Student: The surface this nanobody covers on bacterial holo-[acyl-carrier-protein] synthase combines helices bearing basic and aromatic side chains with a neighbouring loop.

The target sequence is: MEIFVGNDIIEVSRIANLIENVKFLHRVFSDAEIEYCEDKANKAQNYAARFAAKEAVFKALSSKLESNYSINWKDISIEKDDNGRPIIVLYNHSEIFDNYRFDVSLSHVSDYAVANVVMYSKN

The starting nanobody is: QVQLVESGGGLVQVGGSLRLSCVVSGSNFYDYWVGWYRQAPGKRREMVADIFTEGGATYAGSVKGRFTISRDNAKKTSYLQMNNVKPEDTGVYYCRLDGDDDYWGQGTQVTVSS

Predicted structure:
Amino acid sequence: MEIFVGNDIIEVSRIANLIENVKFLHRVFSDAEIEYCEDKANKAQNYAARFAAKEAVFKALSSKLESNYSINWKDISIEKDDNGRPIIVLYNHSEIFDNYRFDVSLSHVSDYAVANVVMYSKN
Amino acid sequence: QVQLVESGGGLVQVGGSLRLSCVVSGSNFYDYWVGWYRQAPGKRREMVADIFTEGGATYAGSVKGRFTISRDNAKKTSYLQMNNVKPEDTGVYYCRLDGDDDYWGQGTQVTVSS
Repeated sequence: MEIFVGNDIIEVSRIANLIENVKFLHRVFSDAEIEYCEDKANKAQNYAARFAAKEAVFKALSSKLESNYSINWKDISIEKDDNGRPIIVLYNHSEIFDNYRFDVSLSHVSDYAVANVVMYSKN
Repeated sequence: QVQLVESGGGLVQVGGSLRLSCVVSGSNFYDYWVGWYRQAPGKRREMVADIFTEGGATYAGSVKGRFTISRDNAKKTSYLQMNNVKPEDTGVYYCRLDGDDDYWGQGTQVTVSS
């Protein structure tokens, strides 16, 4: 089994500024993520955690795999399971996503969000 | 003042390779999408590729698998690696910064010959 890791740390204030741009918001986040985050009082933290998770996915992909994959940011959607735990939902079935699983862990403090991603082969 | 300077254009044979560069000055490069666009004579300018961070690139269908966009935030530079070029890749290639403001370079000519 091949295992790949990615992580990212991001300032919440940077994401708070970027999401004021509607074009940025819809290029980066899925409709499900936007619906979830806009309903939260601390929406910038929720967006920042999801941004960090997507970045961590790209890092896991690039550390071991060829870098010319065409993957849209919003095709990697950070959503919640029935227990409220973060999961990665993939909206575009590329060869990469068919062959690998992704697990994610999110953490944040007031000023920063962190994501850790493990990508591993199904076989 | 924000300036975008493209380079690396020129004449290339069908099936060959070129690497375009876009050097940016006078901006917070880090907070912008970097894009490459092209315009053939008599045609509209079209998106070729864009990228916000090191991994999240988007490509036009016509160049997917042949072109690779990258960025080096420390050098404030974007690269477009063009492999296996085709005659339809001929045109002027423009670098774009897209964020709170929208900036364009002057363009660099790419000509694909047989």

How do they meet?

Tutor: The structures here are computed, so read every outcome as a prediction rather than a measurement. Numbering runs sequentially along each chain, with no antibody scheme. The binder's D31, D50 and D98 form salt bridges to a basic patch made of target R14, K23 and R27. Binder W33, F52 and T53 lie against an aromatic patch of target F24, F51 and W73, while binder T58 and Y59 hydrogen-bond to the target loop at N72 and S70.

Student: Is the binder substitution D98->Y favourable or unfavourable for binding?

Tutor: Strongly unfavourable, by prediction. In the template, meaning the best design so far, this CDR3 aspartate pairs with target K23 and R27. Tyrosine puts a bulky neutral ring in place of that compact negative charge, and the mutant has no reliable bound arrangement. Losing the salt bridges is a likely contributor.

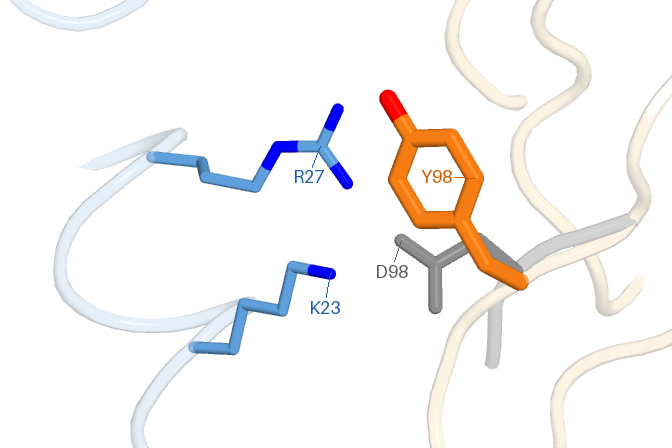
D98->Y is laid onto the template's pose near target K23 and R27, with the old side chain gray, the new one orange and target residues blue. Dashes in these pictures mark polar contacts in a single prediction; the discussion ignores those that don't recur across predictions.

Student: Does T58->V compromise recognition of the target?

Tutor: Yes, predicted recognition is badly compromised. Binder T58, in CDR2, hydrogen-bonds to target N72. Valine has nearly the same shape but no hydroxyl, and the mutant cannot be placed with confidence. That suggests polarity matters beside this loop.

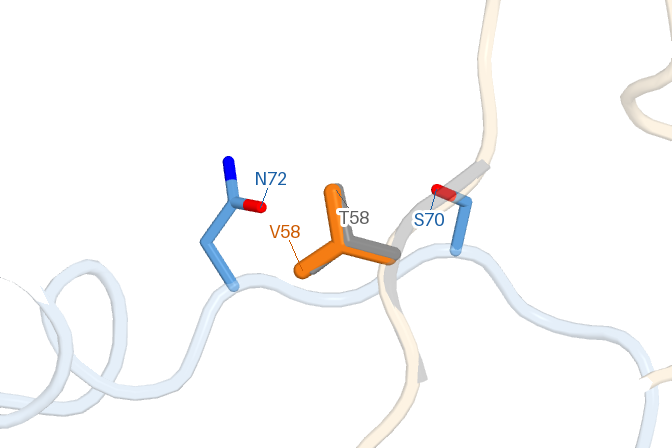
T58->V is overlaid on the template's pose beside target S70 and N72.

Student: What's the effect of Y30->E + A57->Y on binding?

Tutor: Positive, as modelled, and this mutant becomes the template. In CDR1, E30 keeps the backbone hydrogen bond to target R14 but loses the tyrosine's packing and additional hydrogen bond there. In CDR2, A57 only grazes the target loop, whereas Y57 is large enough to rest against target Y69.

Elsewhere, binder G55 gains a backbone hydrogen bond to target Y69, binder T58 now packs against target N72, and binder F52 leaves target L18. A better fit along the loop could explain the gain, though this pair alone cannot assign the credit.

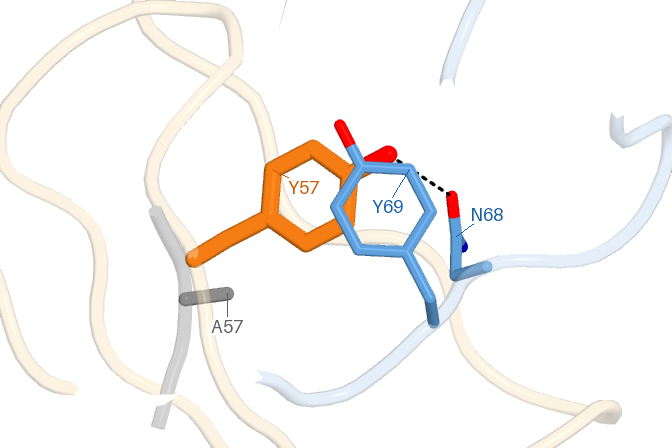
A57->Y is shown with target N68 and Y69.

Student: State whether T58->I is favourable or unfavourable.

Tutor: Very unfavourable in the prediction. The template's T58 sits against target N72, and with isoleucine no convincing complex emerges. Like valine, isoleucine keeps the branching and drops the hydroxyl, so a purely greasy side chain seems ill suited to this polar edge.

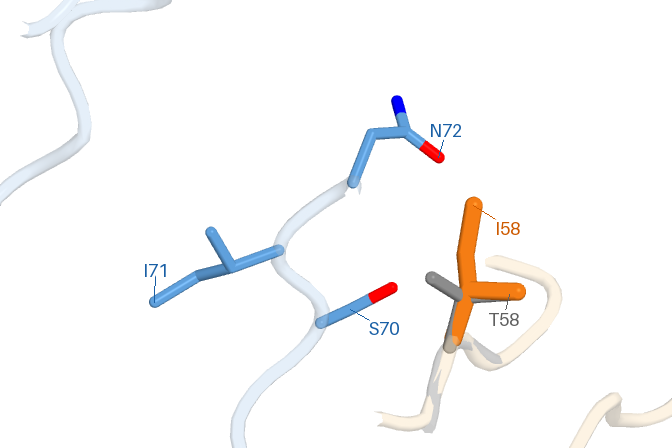
T58->I is superimposed on the template's pose by target S70, I71 and N72.

Student: Does D98->E compromise recognition?

Tutor: Yes, it is expected to suffer severely. Glutamate keeps the charge that binder D98 offers target K23 and R27, yet the mutant's placement is uncertain. Charge alone is apparently insufficient: the extra methylene may carry the carboxylate out of position.

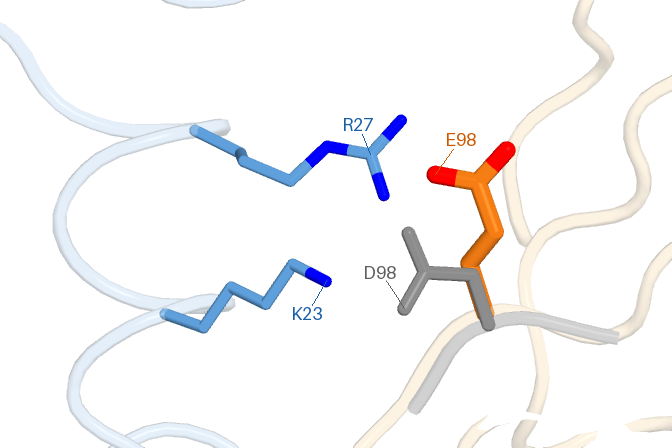
D98->E is laid onto the template's pose with target K23 and R27.

Student: What does F52->Q do to binding?

Tutor: Negative, and the predicted loss is large. Binder F52, in CDR2, nestles among target F24, F51 and W73. Glutamine is polar and flexible, probably a poor replacement for a flat hydrophobic ring in that cluster, and no dependable pose results.

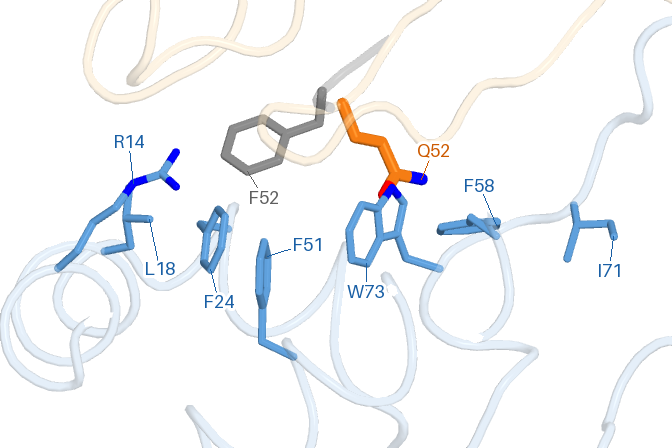
F52->Q is overlaid on the template's pose amid target R14, L18, F24, F51, F58, I71 and W73.

Student: Is D98->G favourable or unfavourable?

Tutor: Heavily unfavourable, as computed. Glycine leaves no side chain to pair with target K23 and R27, and the binder has no well-defined position. With tyrosine, glutamate and glycine all faring poorly, this site appears to need both aspartate's charge and its length.

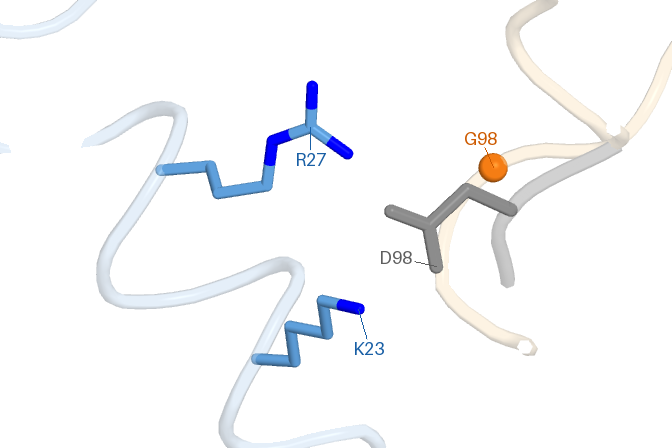
D98->G is superimposed on the template's pose near target K23 and R27.

Student: Does Y32->A compromise recognition?

Tutor: No, predicted recognition improves greatly, and A32 joins the template. Neither tyrosine nor alanine at this CDR1 position makes a steady target contact. The contact gained lies elsewhere, a hydrogen bond from binder Y57 to target Y69. Removing the ring might let the binding loops settle differently, but the contacts do not explain so large a gain.

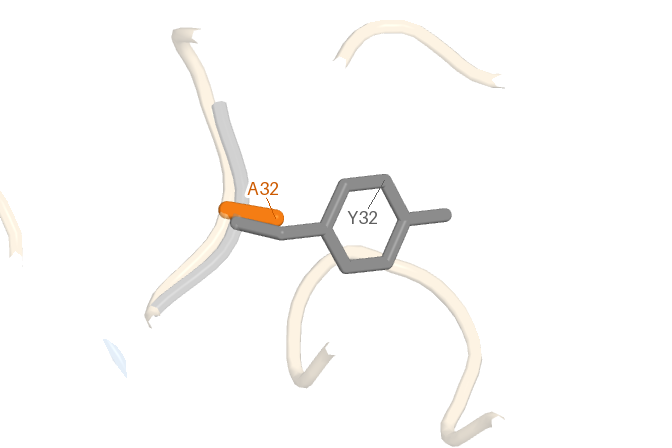
Y32->A is shown with no target residue close enough to draw.

Student: What's the effect of D100->I?

Tutor: Negative, by a wide predicted margin. Binder D100, in CDR3, only brushes target N21, yet isoleucine leaves the complex unresolved. The aspartate may support the loop's shape or complement the target's basic patch from a distance; its direct contact does not account for the result.

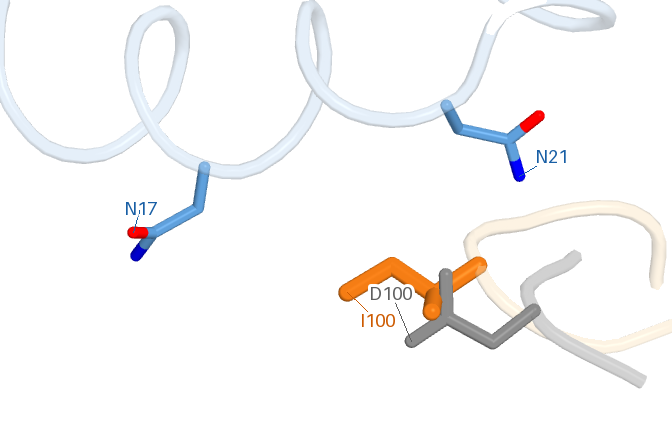
D100->I is shown with target N17 and N21.

Student: State whether D50->Q is favourable or unfavourable.

Tutor: The prediction is sharply unfavourable. Binder D50, in CDR2, forms a salt bridge with target R27. Glutamine can hydrogen-bond but cannot balance the arginine's charge, and the mutant lacks a trustworthy pose. Target R27 seems to need binder D50 as well as D98.

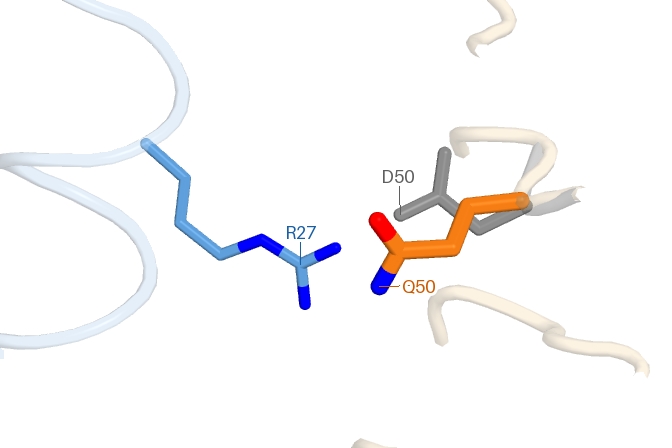
D50->Q is laid onto the template's pose beside target R27.

Student: Does G55->Y compromise recognition?

Tutor: No, modelled recognition improves, and Y55 is carried forward. This CDR2 position keeps its backbone hydrogen bond to target Y69, while the new side chain lies across target F58, K59 and S62. Covering helical surface that glycine cannot reach may help, as may restraining a flexible backbone.

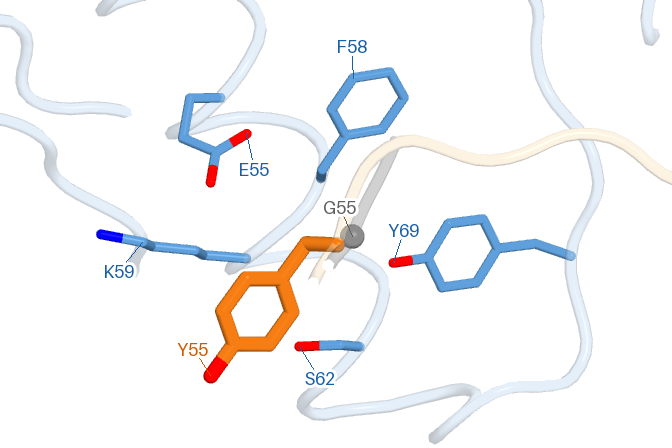
G55->Y is shown with target E55, F58, K59, S62 and Y69.

Student: How does G56->V + Y57->F affect binding?

Tutor: Negatively, with a large computed drop. Binder G56 hardly meets target F58 and W73, whereas V56 presses against both. Binder F57 still contacts target Y69, but trades target S67 for N68 and loses the hydrogen bonds to target Y69 and the I71 backbone. Binder T53 also loses its hydrogen bond to target E55 and its packing against E55 and W73. Valine may be wedging CDR2 out of place, though this mutant cannot separate the substitutions.

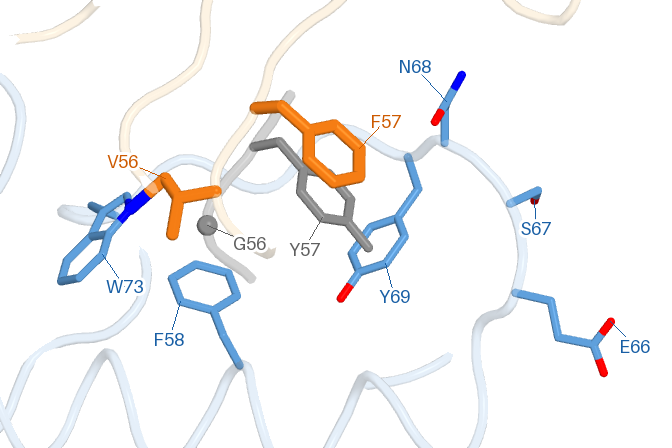
G56->V + Y57->F is shown with target F58, E66, S67, N68, Y69 and W73.

Student: Is Y55->F favourable or unfavourable?

Tutor: Neither; it looks neutral in the prediction, so the template keeps Y55. Phenylalanine preserves the packing against target F58, K59 and S62 and the backbone bond to target Y69. The tyrosine's hydroxyl appears dispensable.

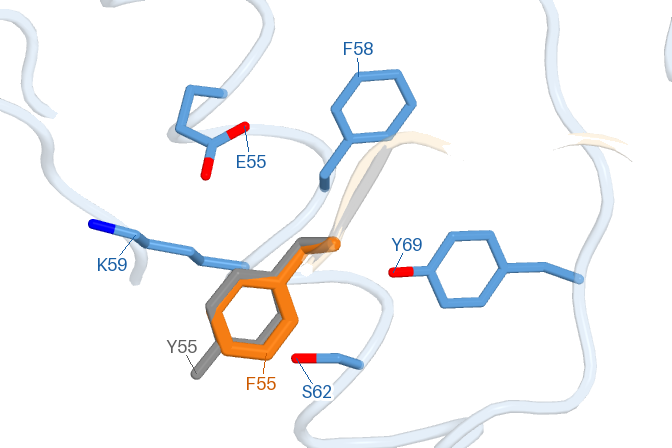
Y55->F is shown beside target E55, F58, K59, S62 and Y69.

Student: Does D31->S + T58->N compromise recognition?

Tutor: Yes, predicted recognition falls steeply. In CDR1, S31 gives up the salt bridge to target R14 and only skims target L18, where aspartate packs. Binder N58 exchanges threonine's packing against target I71 and N72 for hydrogen bonds to target S70 and the I71 backbone.

Binder Y57 also loses its backbone pairing with target I71, and binder Y59 and K64 stop packing against target S70. New contacts from binder F52, T53 and K64 to target L18, F51 and N68, respectively, do not compensate. The lost charge, the disturbed loop or both could be responsible.

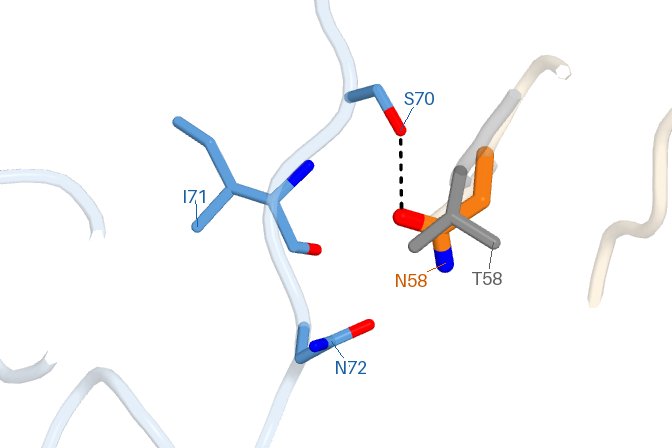
T58->N is shown with target S70, I71 and N72.

Student: What's the effect of G56->D?

Tutor: Negative, and strongly so as modelled. Binder G56 lies just within reach of target F58 and W73, and aspartate there yields no credible complex. It would push both bulk and charge toward aromatic rings. Together with the valine-containing mutant, this suggests a spot best left to glycine.

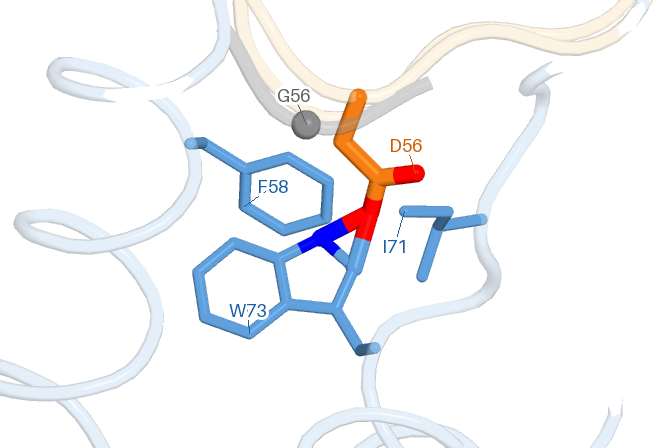
G56->D is shown with target F58, I71 and W73.

Student: State whether E30->Y is favourable or unfavourable.

Tutor: Neither; predicted binding is about the same, and E30 stays. In this template, E30 packs against target R14 and bonds to it through the backbone. Tyrosine does both and adds another hydrogen bond without evident benefit. Since this reverses Y30->E, it points to A57->Y as the likelier source of that pair's gain.

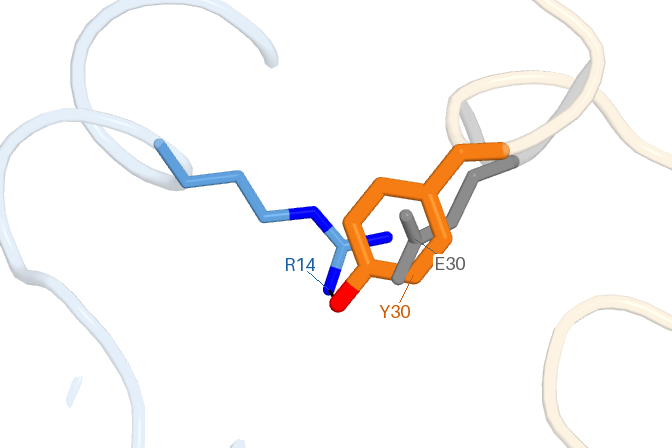
E30->Y is shown beside target R14.

Student: Does Y57->F alone compromise recognition?

Tutor: No, recognition is expected to be essentially unaffected, and Y57 remains. Phenylalanine loses the hydrogen bond to target Y69 but retains the packing against target S67 and Y69 and the backbone pairing with target I71. The ring and backbone therefore seem to matter more than the hydroxyl. This also implicates valine in the decline with G56->V + Y57->F.

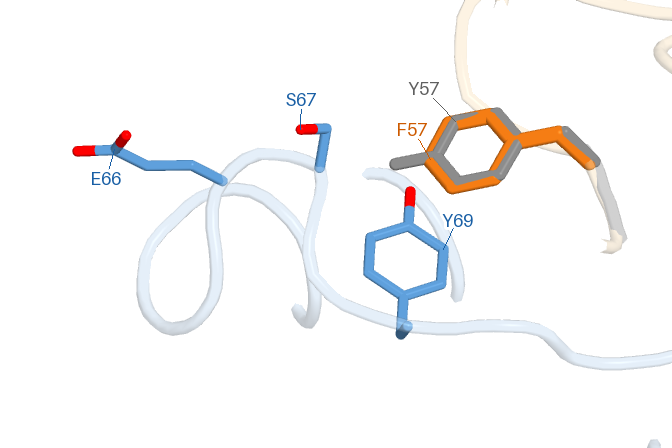
Y57->F is shown with target E66, S67 and Y69.

Student: What's the effect of D50->Q + D100->Y?

Tutor: Negative, with far poorer predicted binding. The nanobody adopts a different pose. Its Q50 hydrogen-bonds to target R14 in place of the salt bridge to R27, and its Y100 leans on target K59, whereas D100 grazes target N21. These contacts belong to a rearranged interface. D50->Q is damaging alone, so the tyrosine's share is unclear.

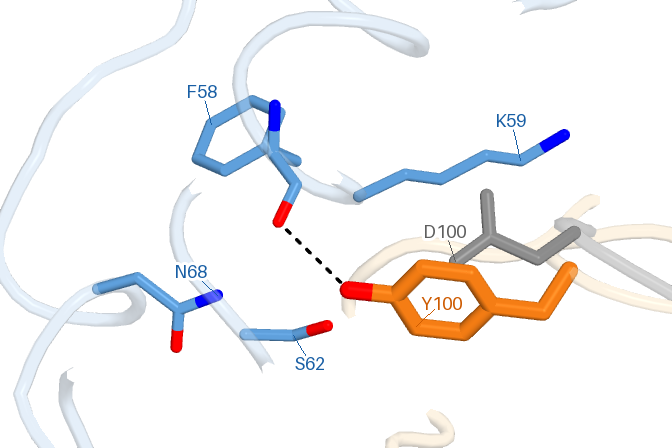
D100->Y is shown with target F58, K59, S62 and N68, with the template laid onto the new pose.

Student: Is Y55->N favourable or unfavourable?

Tutor: Neither; it is computed to be about neutral, and the template is unchanged. Asparagine keeps the contact with target F58 and the backbone bond to target Y69 while losing target K59 and S62. An aromatic ring thus seems unnecessary. Tyrosine, phenylalanine and asparagine all reach target F58 and are more constrained than glycine, and either feature could explain their advantage.

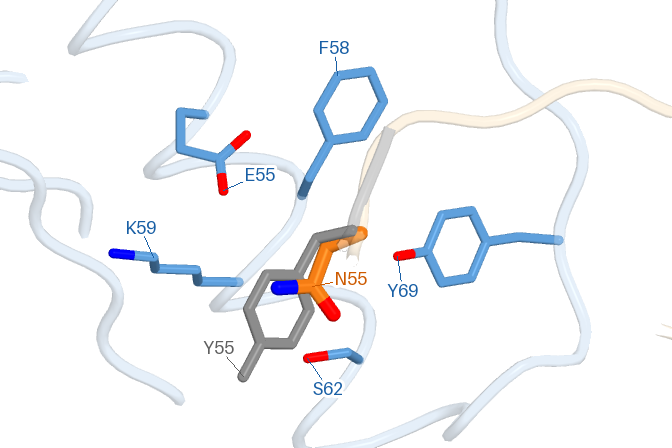
Y55->N is shown with target E55, F58, K59, S62 and Y69.

Student: Which design comes out best overall?

Tutor: The one carrying Y30->E + Y32->A + G55->Y + A57->Y, which has a confidently modelled interface and is predicted to bind far better than the start.

Its sequence is: QVQLVESGGGLVQVGGSLRLSCVVSGSNFEDAWVGWYRQAPGKRREMVADIFTEYGYTYAGSVKGRFTISRDNAKKTSYLQMNNVKPEDTGVYYCRLDGDDDYWGQGTQVTVSS

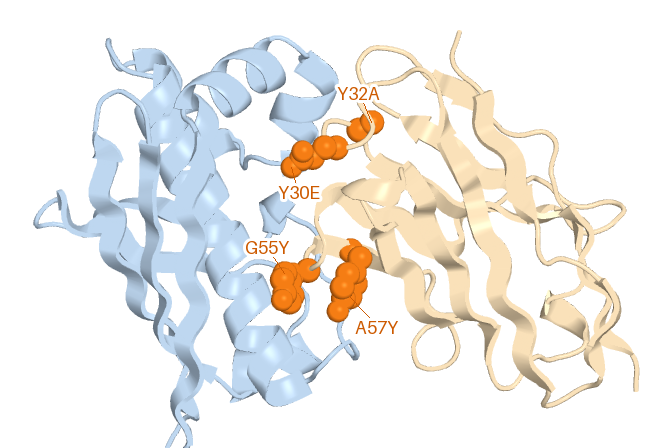
The whole final complex is shown with the target pale blue, the binder pale orange and the side chains that differ from the start as orange spheres.

Student: So what does this target want from a binder?

Tutor: The predictions favour aspartates facing its basic patch: binder D50 against target R27, binder D98 against target K23 and R27, and probably binder D31 against target R14. Its aromatic patch suits a ring at binder 52, flanked by binder W33 and T53. Along the target loop, they favour tyrosine or phenylalanine at binder 57 and threonine at 58. Binder 55 does best with a side chain that reaches target F58, alanine is preferred to tyrosine at binder 32, and binder 30 accepts glutamate or tyrosine.

On the binder, the predictions argue against neutralising D50 or D98, lengthening D98, making F52 polar, putting greasy side chains at 58 or 100, and adding bulk at G56. They favour new contacts only where the salt bridges and the fit of CDR2 stay intact.